# Mutations in a Minibinder Against a PqqD Family Peptide Chaperone

The target is the HPr-rel-A system PqqD family peptide chaperone from Accumulibacter sp.

Target sequence: MGDAAREENLCVSRAAASSGLLWRSWEDDLYIVHQASSAETHVFNGPTAAILRLLDDRPLALDNLKTHVEEALGAQRGDLAEADFYFAVHRLDELGLIECVQAADDVR

Starting binder sequence: MEERYEVAGVEIDQRVSVDDDGYYILELVLRPADDEEEPIRVSGEAPDPEVFERVVEMFSPGRPDYVRIVEELIELARQ

The two are predicted to dock like this:
Amino acid sequence: MGDAAREENLCVSRAAASSGLLWRSWEDDLYIVHQASSAETHVFNGPTAAILRLLDDRPLALDNLKTHVEEALGAQRGDLAEADFYFAVHRLDELGLIECVQAADDVR
Amino acid sequence: MEERYEVAGVEIDQRVSVDDDGYYILELVLRPADDEEEPIRVSGEAPDPEVFERVVEMFSPGRPDYVRIVEELIELARQ
């Protein structure tokens, strides 16, 4: 009866509002990202920027996204703290730059 | 901690604060001289004070490349 909760195979994708982003990198680990649709500019750290760039061409499973981010940053598996990763995901979702699509159940 | 200054004909309001969760927040509003242009809003958050300090330094008037950085922000916003 708890099967509906096994669930958490969310896919993360770019939201439509993120299609017009303009980028400038700063000292390899900070990024200025301008969202023309809202006239807002954001400063992201490396992990946050990497999430957006990994999603340029396709959605990715949330379960795999952290590992993809670590690989993109040249880090070893587990180097990115889980709390920092979810902070970045939450921030991007809050800004309307990504969407989390549930396959069967809710995200954690 | 609010400051106002002007660079390259753009008025800049800067606010630095800490939110309820302990994250450091930088907010900037860049107002071009032409009041028909929309203000440009820049925000940054960091859980780490060292990372946050670097974010704040990005917009420091003391940087050798400060004018260039501001001009690039304006160019980005105009595209």

Everything said here about structure and binding comes from computational prediction, and none of it has been measured.

Round 1. The first round makes two mutations in the binder: Arg54 to Phe in the first helix and Leu73 to Pro in the second. The starting design has no dependable predicted pose, so what the old residues touched is unknown. The pair is predicted to bind worse, and the starting design stays the best design so far. The variant has no trustworthy pose either, so its contacts cannot explain the result. One general caution is that proline tends to disrupt a helix.

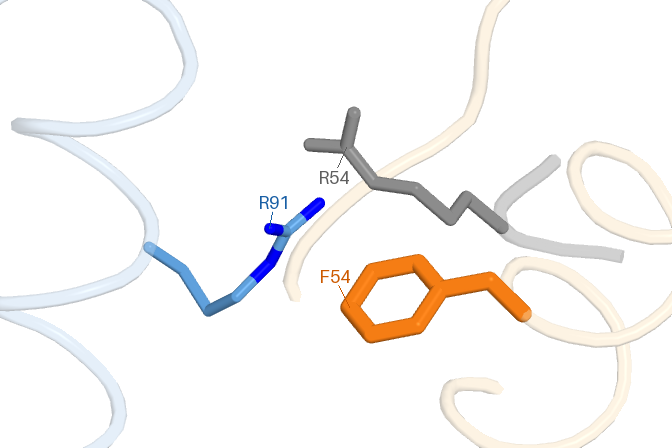
Arg54 to Phe near target Arg91, with the old side chain in gray, the new one in orange and the target in blue. The close-ups each come from a single predicted structure, whose polar contacts are dashed; a bond that most other predictions lack is treated as absent in the text.

Round 2. Glu45, on the binder's fourth strand, mutates to Met. Its earlier contacts are again unknown. This single change is predicted to bind far better, and it becomes the best design so far. A confident pose now appears, in which Met45 lies against target Phe87 and Arg91. A likely reason is that a nonpolar side chain suits the face of Phe87 better than a charged one does.

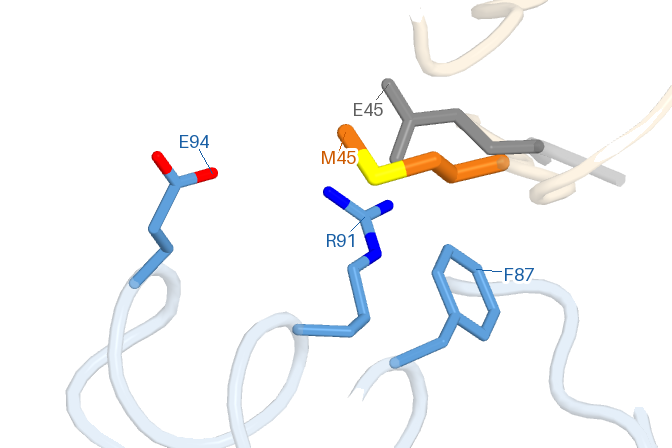
Glu45 to Met beside target Phe87, Arg91 and Glu94.

Round 3. Met58 to Ile is a mutation in the first helix, where Met58 packs against target Trp26, Leu30 and Ile32. The new version is predicted to bind far better and is carried forward. Ile58 keeps Trp26 and Leu30 but gives up Ile32. Elsewhere, binder Leu26 and Phe52 now reach target Val43, while Phe59 leaves it and Arg41 loses a backbone hydrogen bond with target Thr41. These mixed changes do not clearly account for so large a gain.

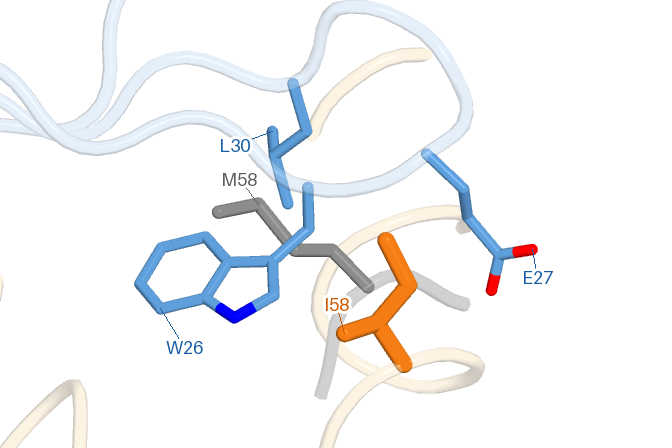
Met58 to Ile near target Trp26, Glu27 and Leu30.

Round 4. Two aromatic residues come in together: Gly44 to Phe on the fourth strand and Phe59 to Trp in the first helix. Gly44 only grazes target Val43, whereas Phe59 packs on target Trp26 and Ile32. The double mutant is predicted to bind far worse, so the best design so far is unchanged. Its pose is no longer reliable, and this round cannot say which mutation is responsible.

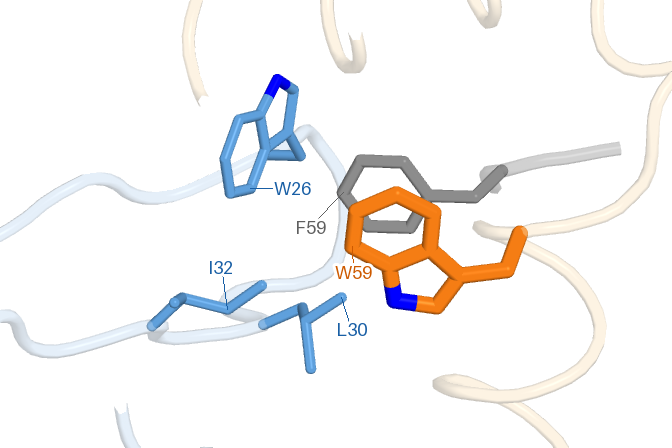
Phe59 to Trp near target Trp26, Leu30 and Ile32.

Round 5. Here Ala46, at the end of the fourth strand, mutates to Tyr, and Ala77, late in the second helix, to Asn. Ala46 makes slight contact with target Asn45 and Phe87, and Ala77 with target His34 and Thr41. Together they are predicted to bind worse and are set aside. Yet Tyr46 gains a hydrogen bond from its side chain to the backbone of target Val43, and Asn77 packs on His34. The local contacts look no poorer, so they do not explain the result.

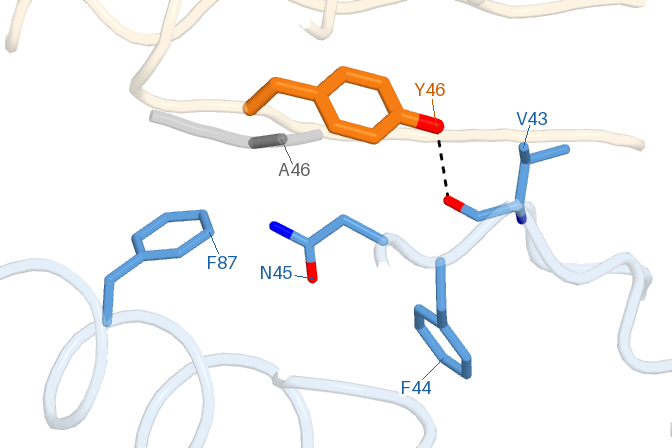
Ala46 to Tyr near target Val43, Phe44, Asn45 and Phe87.

Round 6. Gly44 to Phe returns, this time with Glu72 to Ile in the second helix. Gly44 still merely grazes target Val43; Glu72 forms a salt bridge with target Arg24 and a hydrogen bond to target Trp26. The pair is predicted to bind better and becomes the best design so far. Phe44 packs on Val43, and Ile72 lies against Arg24 and Trp26. The added nonpolar contact may outweigh the lost polar ones, though the two mutations' shares cannot be separated.

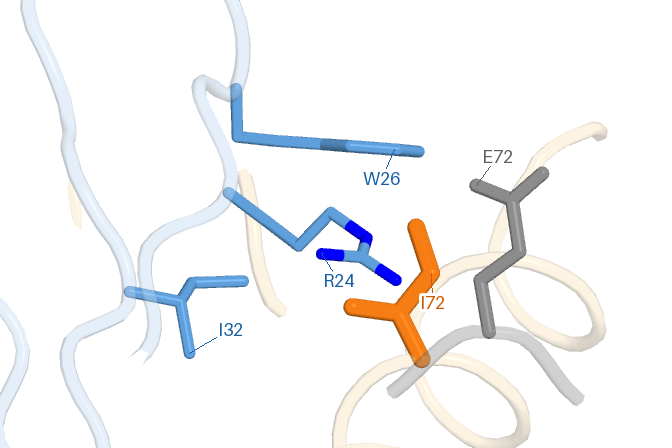
Glu72 to Ile near target Arg24, Trp26 and Ile32.

Round 7. Ala77 is mutated again, alone this time, to Glu. The alanine makes only light contact with target His34. The variant is predicted to bind far worse, and the best design so far stands. No reliable pose remains to show what Glu77 touches. Perhaps a charged side chain is poorly accommodated at this spot.

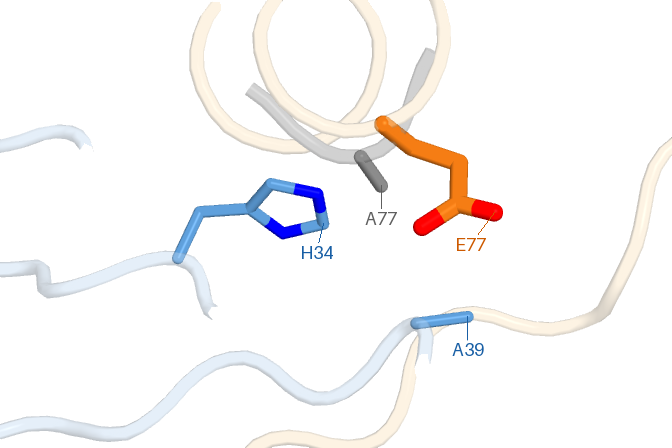
Ala77 to Glu near target His34 and Ala39.

Round 8. Arg63, in the loop between the binder's helices, mutates to Glu, and Arg68, early in the second helix, to His. Arg63 forms a salt bridge with target Glu27, and Arg68 packs on target Trp26. The combination is predicted to bind worse and is not kept. His68 still packs on Trp26, but Glu63 holds no lasting contact. The likely trouble is charge: Glu63 carries the same sign as Glu27, so the attraction is gone.

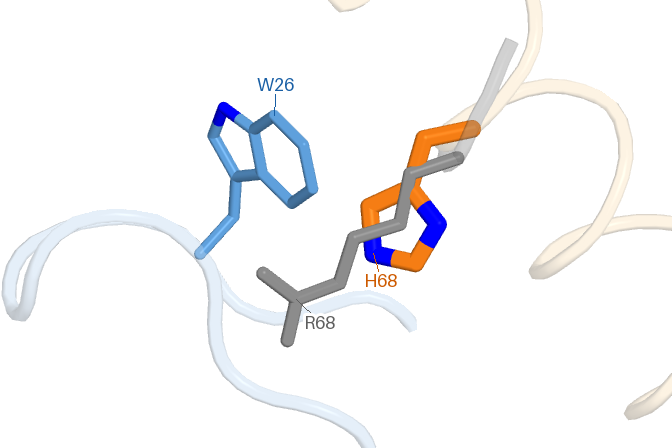
Arg68 to His beside target Trp26.

Round 9. Tyr23 to Arg on the third strand joins Met45 to Glu on the fourth, which restores the starting residue at position 45. Tyr23 packs on target Phe87, and Met45 on Phe87 and Arg91. This pair is predicted to bind far worse, leaving the best design so far in place. The pose becomes unreliable. Both mutations put charge where uncharged side chains had covered Phe87, a plausible cause of the loss.

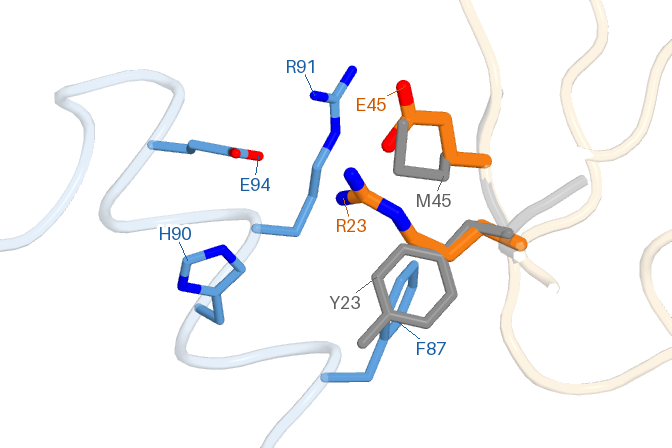
Met45 to Glu and Tyr23 to Arg near target Phe87, His90, Arg91 and Glu94.

Round 10. Neighbors in the second helix mutate together: Leu76 to Glu and Ala77 to Leu. Leu76 packs on target Leu22, Arg24 and Ile32; Ala77 just brushes His34. The result is predicted to bind far worse and is dropped, again without a dependable pose. Glu76 would place a charge beside nonpolar Leu22 and Ile32, which may be the main problem, but Leu77 cannot be cleared.

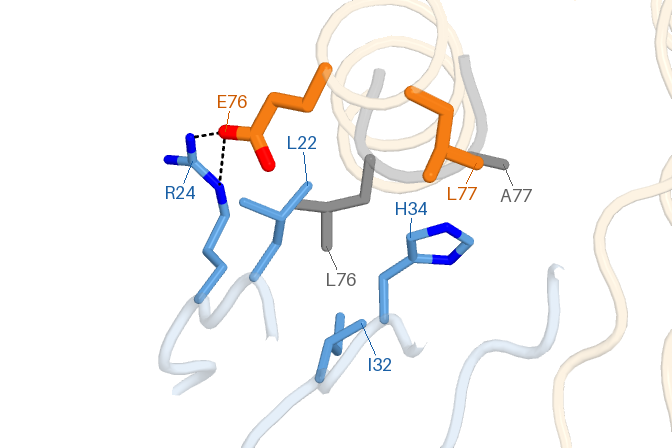
Leu76 to Glu and Ala77 to Leu near target Leu22, Arg24, Ile32 and His34.

Round 11. Ala33 to Pro is a single mutation in a binder loop, at a position with no lasting target contact. The variant is predicted to bind about equally well, and the best design so far is retained. Pro33 makes no lasting contact either, which fits the lack of change.

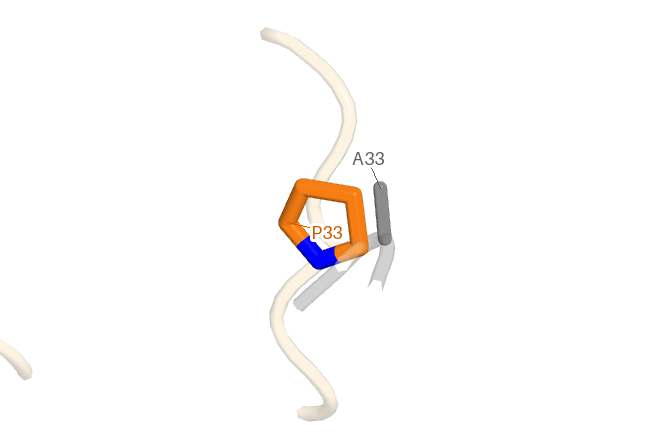
Ala33 to Pro, with no target residue close enough to be drawn.

Round 12. Phe59, in the first helix, mutates to Leu. In the current design the phenylalanine packs on target Val43. The change is predicted to bind far worse and is not carried forward. Leu59 has no steady hold on the target, and binder Ile69 loses its contact with target Ile32, although Ser43 gains a hydrogen bond to target His42. Leucine is smaller than phenylalanine and probably fills this spot less well.

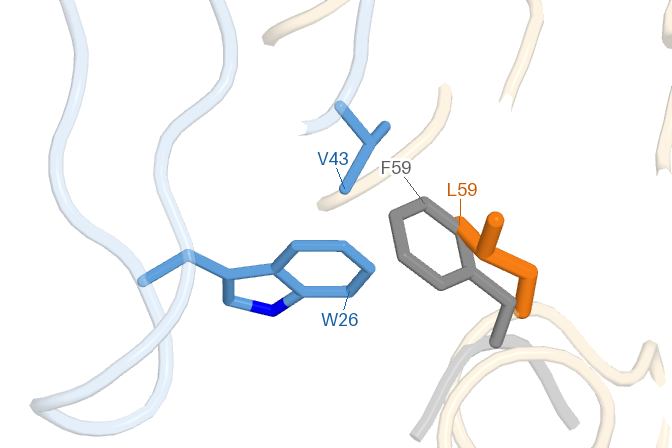
Phe59 to Leu near target Trp26 and Val43.

Round 13. Gln14 to His, on the second strand, is paired with Asp21 to Arg, in a loop. Neither old residue has a lasting contact with the target. The pair is predicted to bind better and becomes the best design so far. His14 still touches nothing steadily, while Arg21 forms a salt bridge with target Glu94. Opposite charges make Arg21 the more likely contributor, but neither mutation is tested alone.

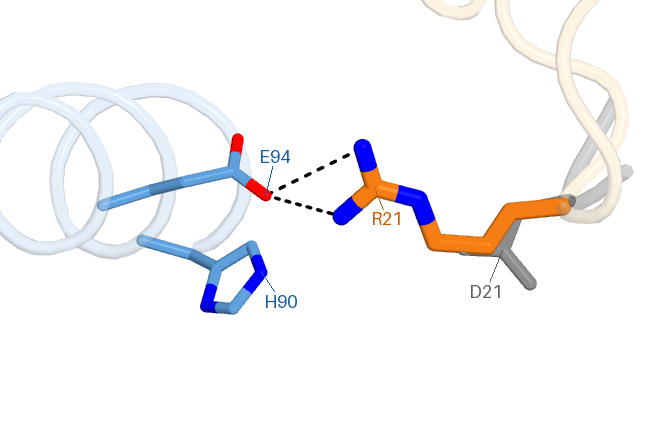
Asp21 to Arg near target His90 and Glu94.

Round 14. Ile58 goes back to Met, reversing the mutation of round 3 in a changed background. Ile58 packs on target Glu27 and Leu30. The reversal is predicted to bind worse, so Ile58 stays. Met58 touches the same two residues, so its own contacts do not explain the drop. Binder Arg68, however, no longer packs on target Trp26.

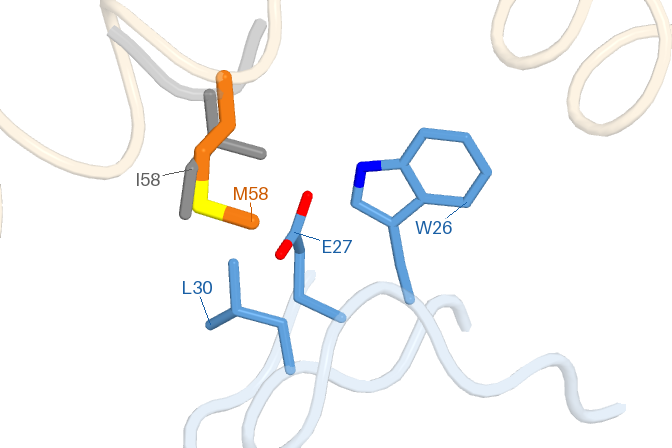
Ile58 to Met near target Trp26, Glu27 and Leu30.

Round 15. Arg63 to Val in the loop comes with Ala77 to Gly in the second helix. Arg63 has its salt bridge with target Glu27, and Ala77 its light contact with His34. Together the mutations are predicted to bind worse, and the best design so far is kept. Val63 has no steady contact; Gly77 lightly touches His34 and Thr41. An uncharged valine cannot replace the salt bridge, which may be part of the cost.

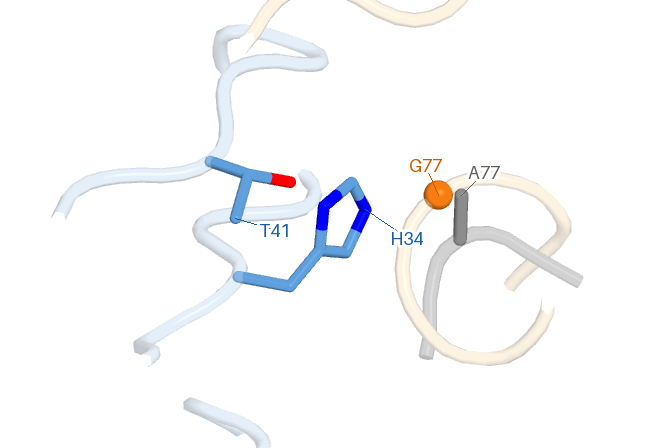
Ala77 to Gly near target His34 and Thr41.

Round 16. Phe59 to Trp, seen earlier in a pair, is now tried alone. Phe59 packs on target Val43. The mutation is predicted to bind far worse and is rejected. Trp59 keeps Val43 and even adds Ile32, but binder Arg63 loses its salt bridge with target Glu27. The larger ring system may fit only by shifting its surroundings.

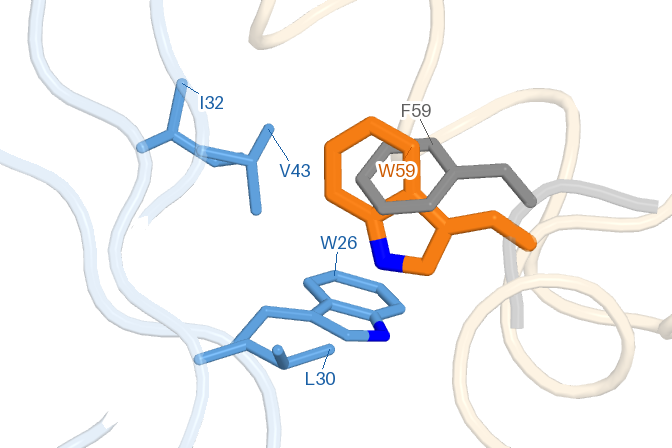
Phe59 to Trp near target Trp26, Leu30, Ile32 and Val43.

Round 17. Phe44 to Leu on the fourth strand accompanies Arg54 to Asn in the first helix. Phe44 packs on target Val43, and Arg54 forms a salt bridge with target Asp29. This pair is predicted to bind far worse, so both old residues remain. Leu44 still packs on Val43, but Asn54 has no steady contact, and binder Val55 loses target Leu30. Asparagine is uncharged and cannot keep the salt bridge, a likely part of the loss.

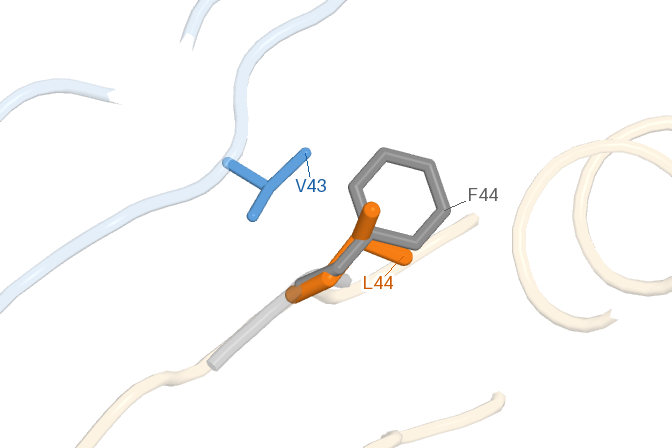
Phe44 to Leu beside target Val43.

Round 18. Arg63 to Val appears once more, now with Glu75 to Leu in the second helix. Arg63 pairs with target Glu27, while Glu75 has no steady contact. The double mutant is predicted to bind far worse and is not adopted. Val63 touches nothing steadily, and Leu75 only skims target Arg24. Losing the charge pair again offers a partial explanation, with the share of Leu75 unknown.

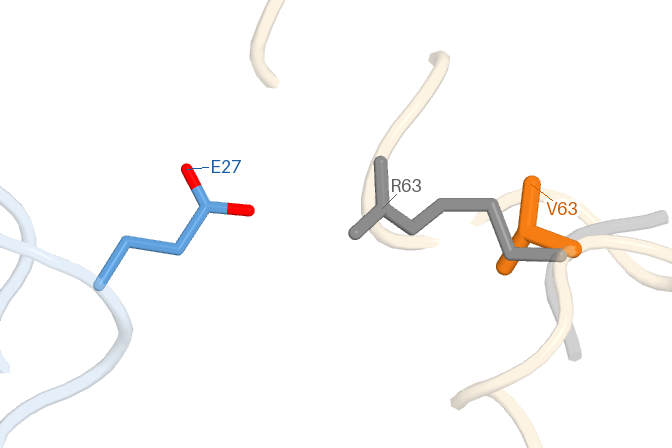
Arg63 to Val near target Glu27.

The best design overall is the one from round 13, carrying Gln14 to His, Asp21 to Arg, Gly44 to Phe, Glu45 to Met, Met58 to Ile and Glu72 to Ile. It is predicted to bind far better than the starting design.

Final binder sequence: MEERYEVAGVEIDHRVSVDDRGYYILELVLRPADDEEEPIRVSFMAPDPEVFERVVEIFSPGRPDYVRIVEILIELARQ

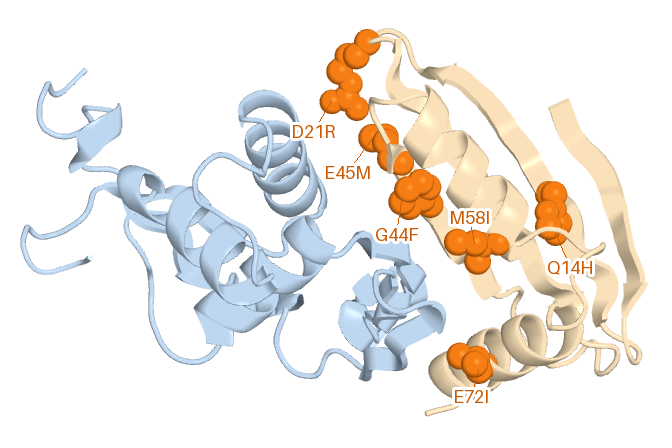
The whole final complex, with the target in pale blue, the binder in pale orange and the side chains that differ from the start as orange spheres.

What this target wants from a binder, as far as the predictions go, is a nonpolar surface framed by well-placed positive charges. At position 45 they favor Met over Glu, covering target Phe87 and Arg91 alongside Tyr23. Position 58 favors Ile over Met in both backgrounds tried. Position 59 calls for Phe: Leu and Trp each fail alone. In the second helix, Leu76 and Ile72 cover the strand residues around target Arg24, and Phe44 packs on Val43. The evidence for 23, 44, 72 and 76 comes only from paired mutations.

Around that surface, the predictions favor Arg at 21, 54 and 63, facing target Glu94, Asp29 and Glu27. Every pair that removes Arg54 or Arg63 does worse, though neither is tested alone. The fourth strand also forms backbone hydrogen bonds with target Thr41 and Val43, so its path deserves protection.

The main things to avoid are charged side chains against Phe87 or the Leu22 and Ile32 patch, and any change in size at 59. Ala77 is best left alone: Glu there fails by itself, and Asn, Leu and Gly appear only in losing pairs. Position 33, away from the interface, seems indifferent to Ala or Pro.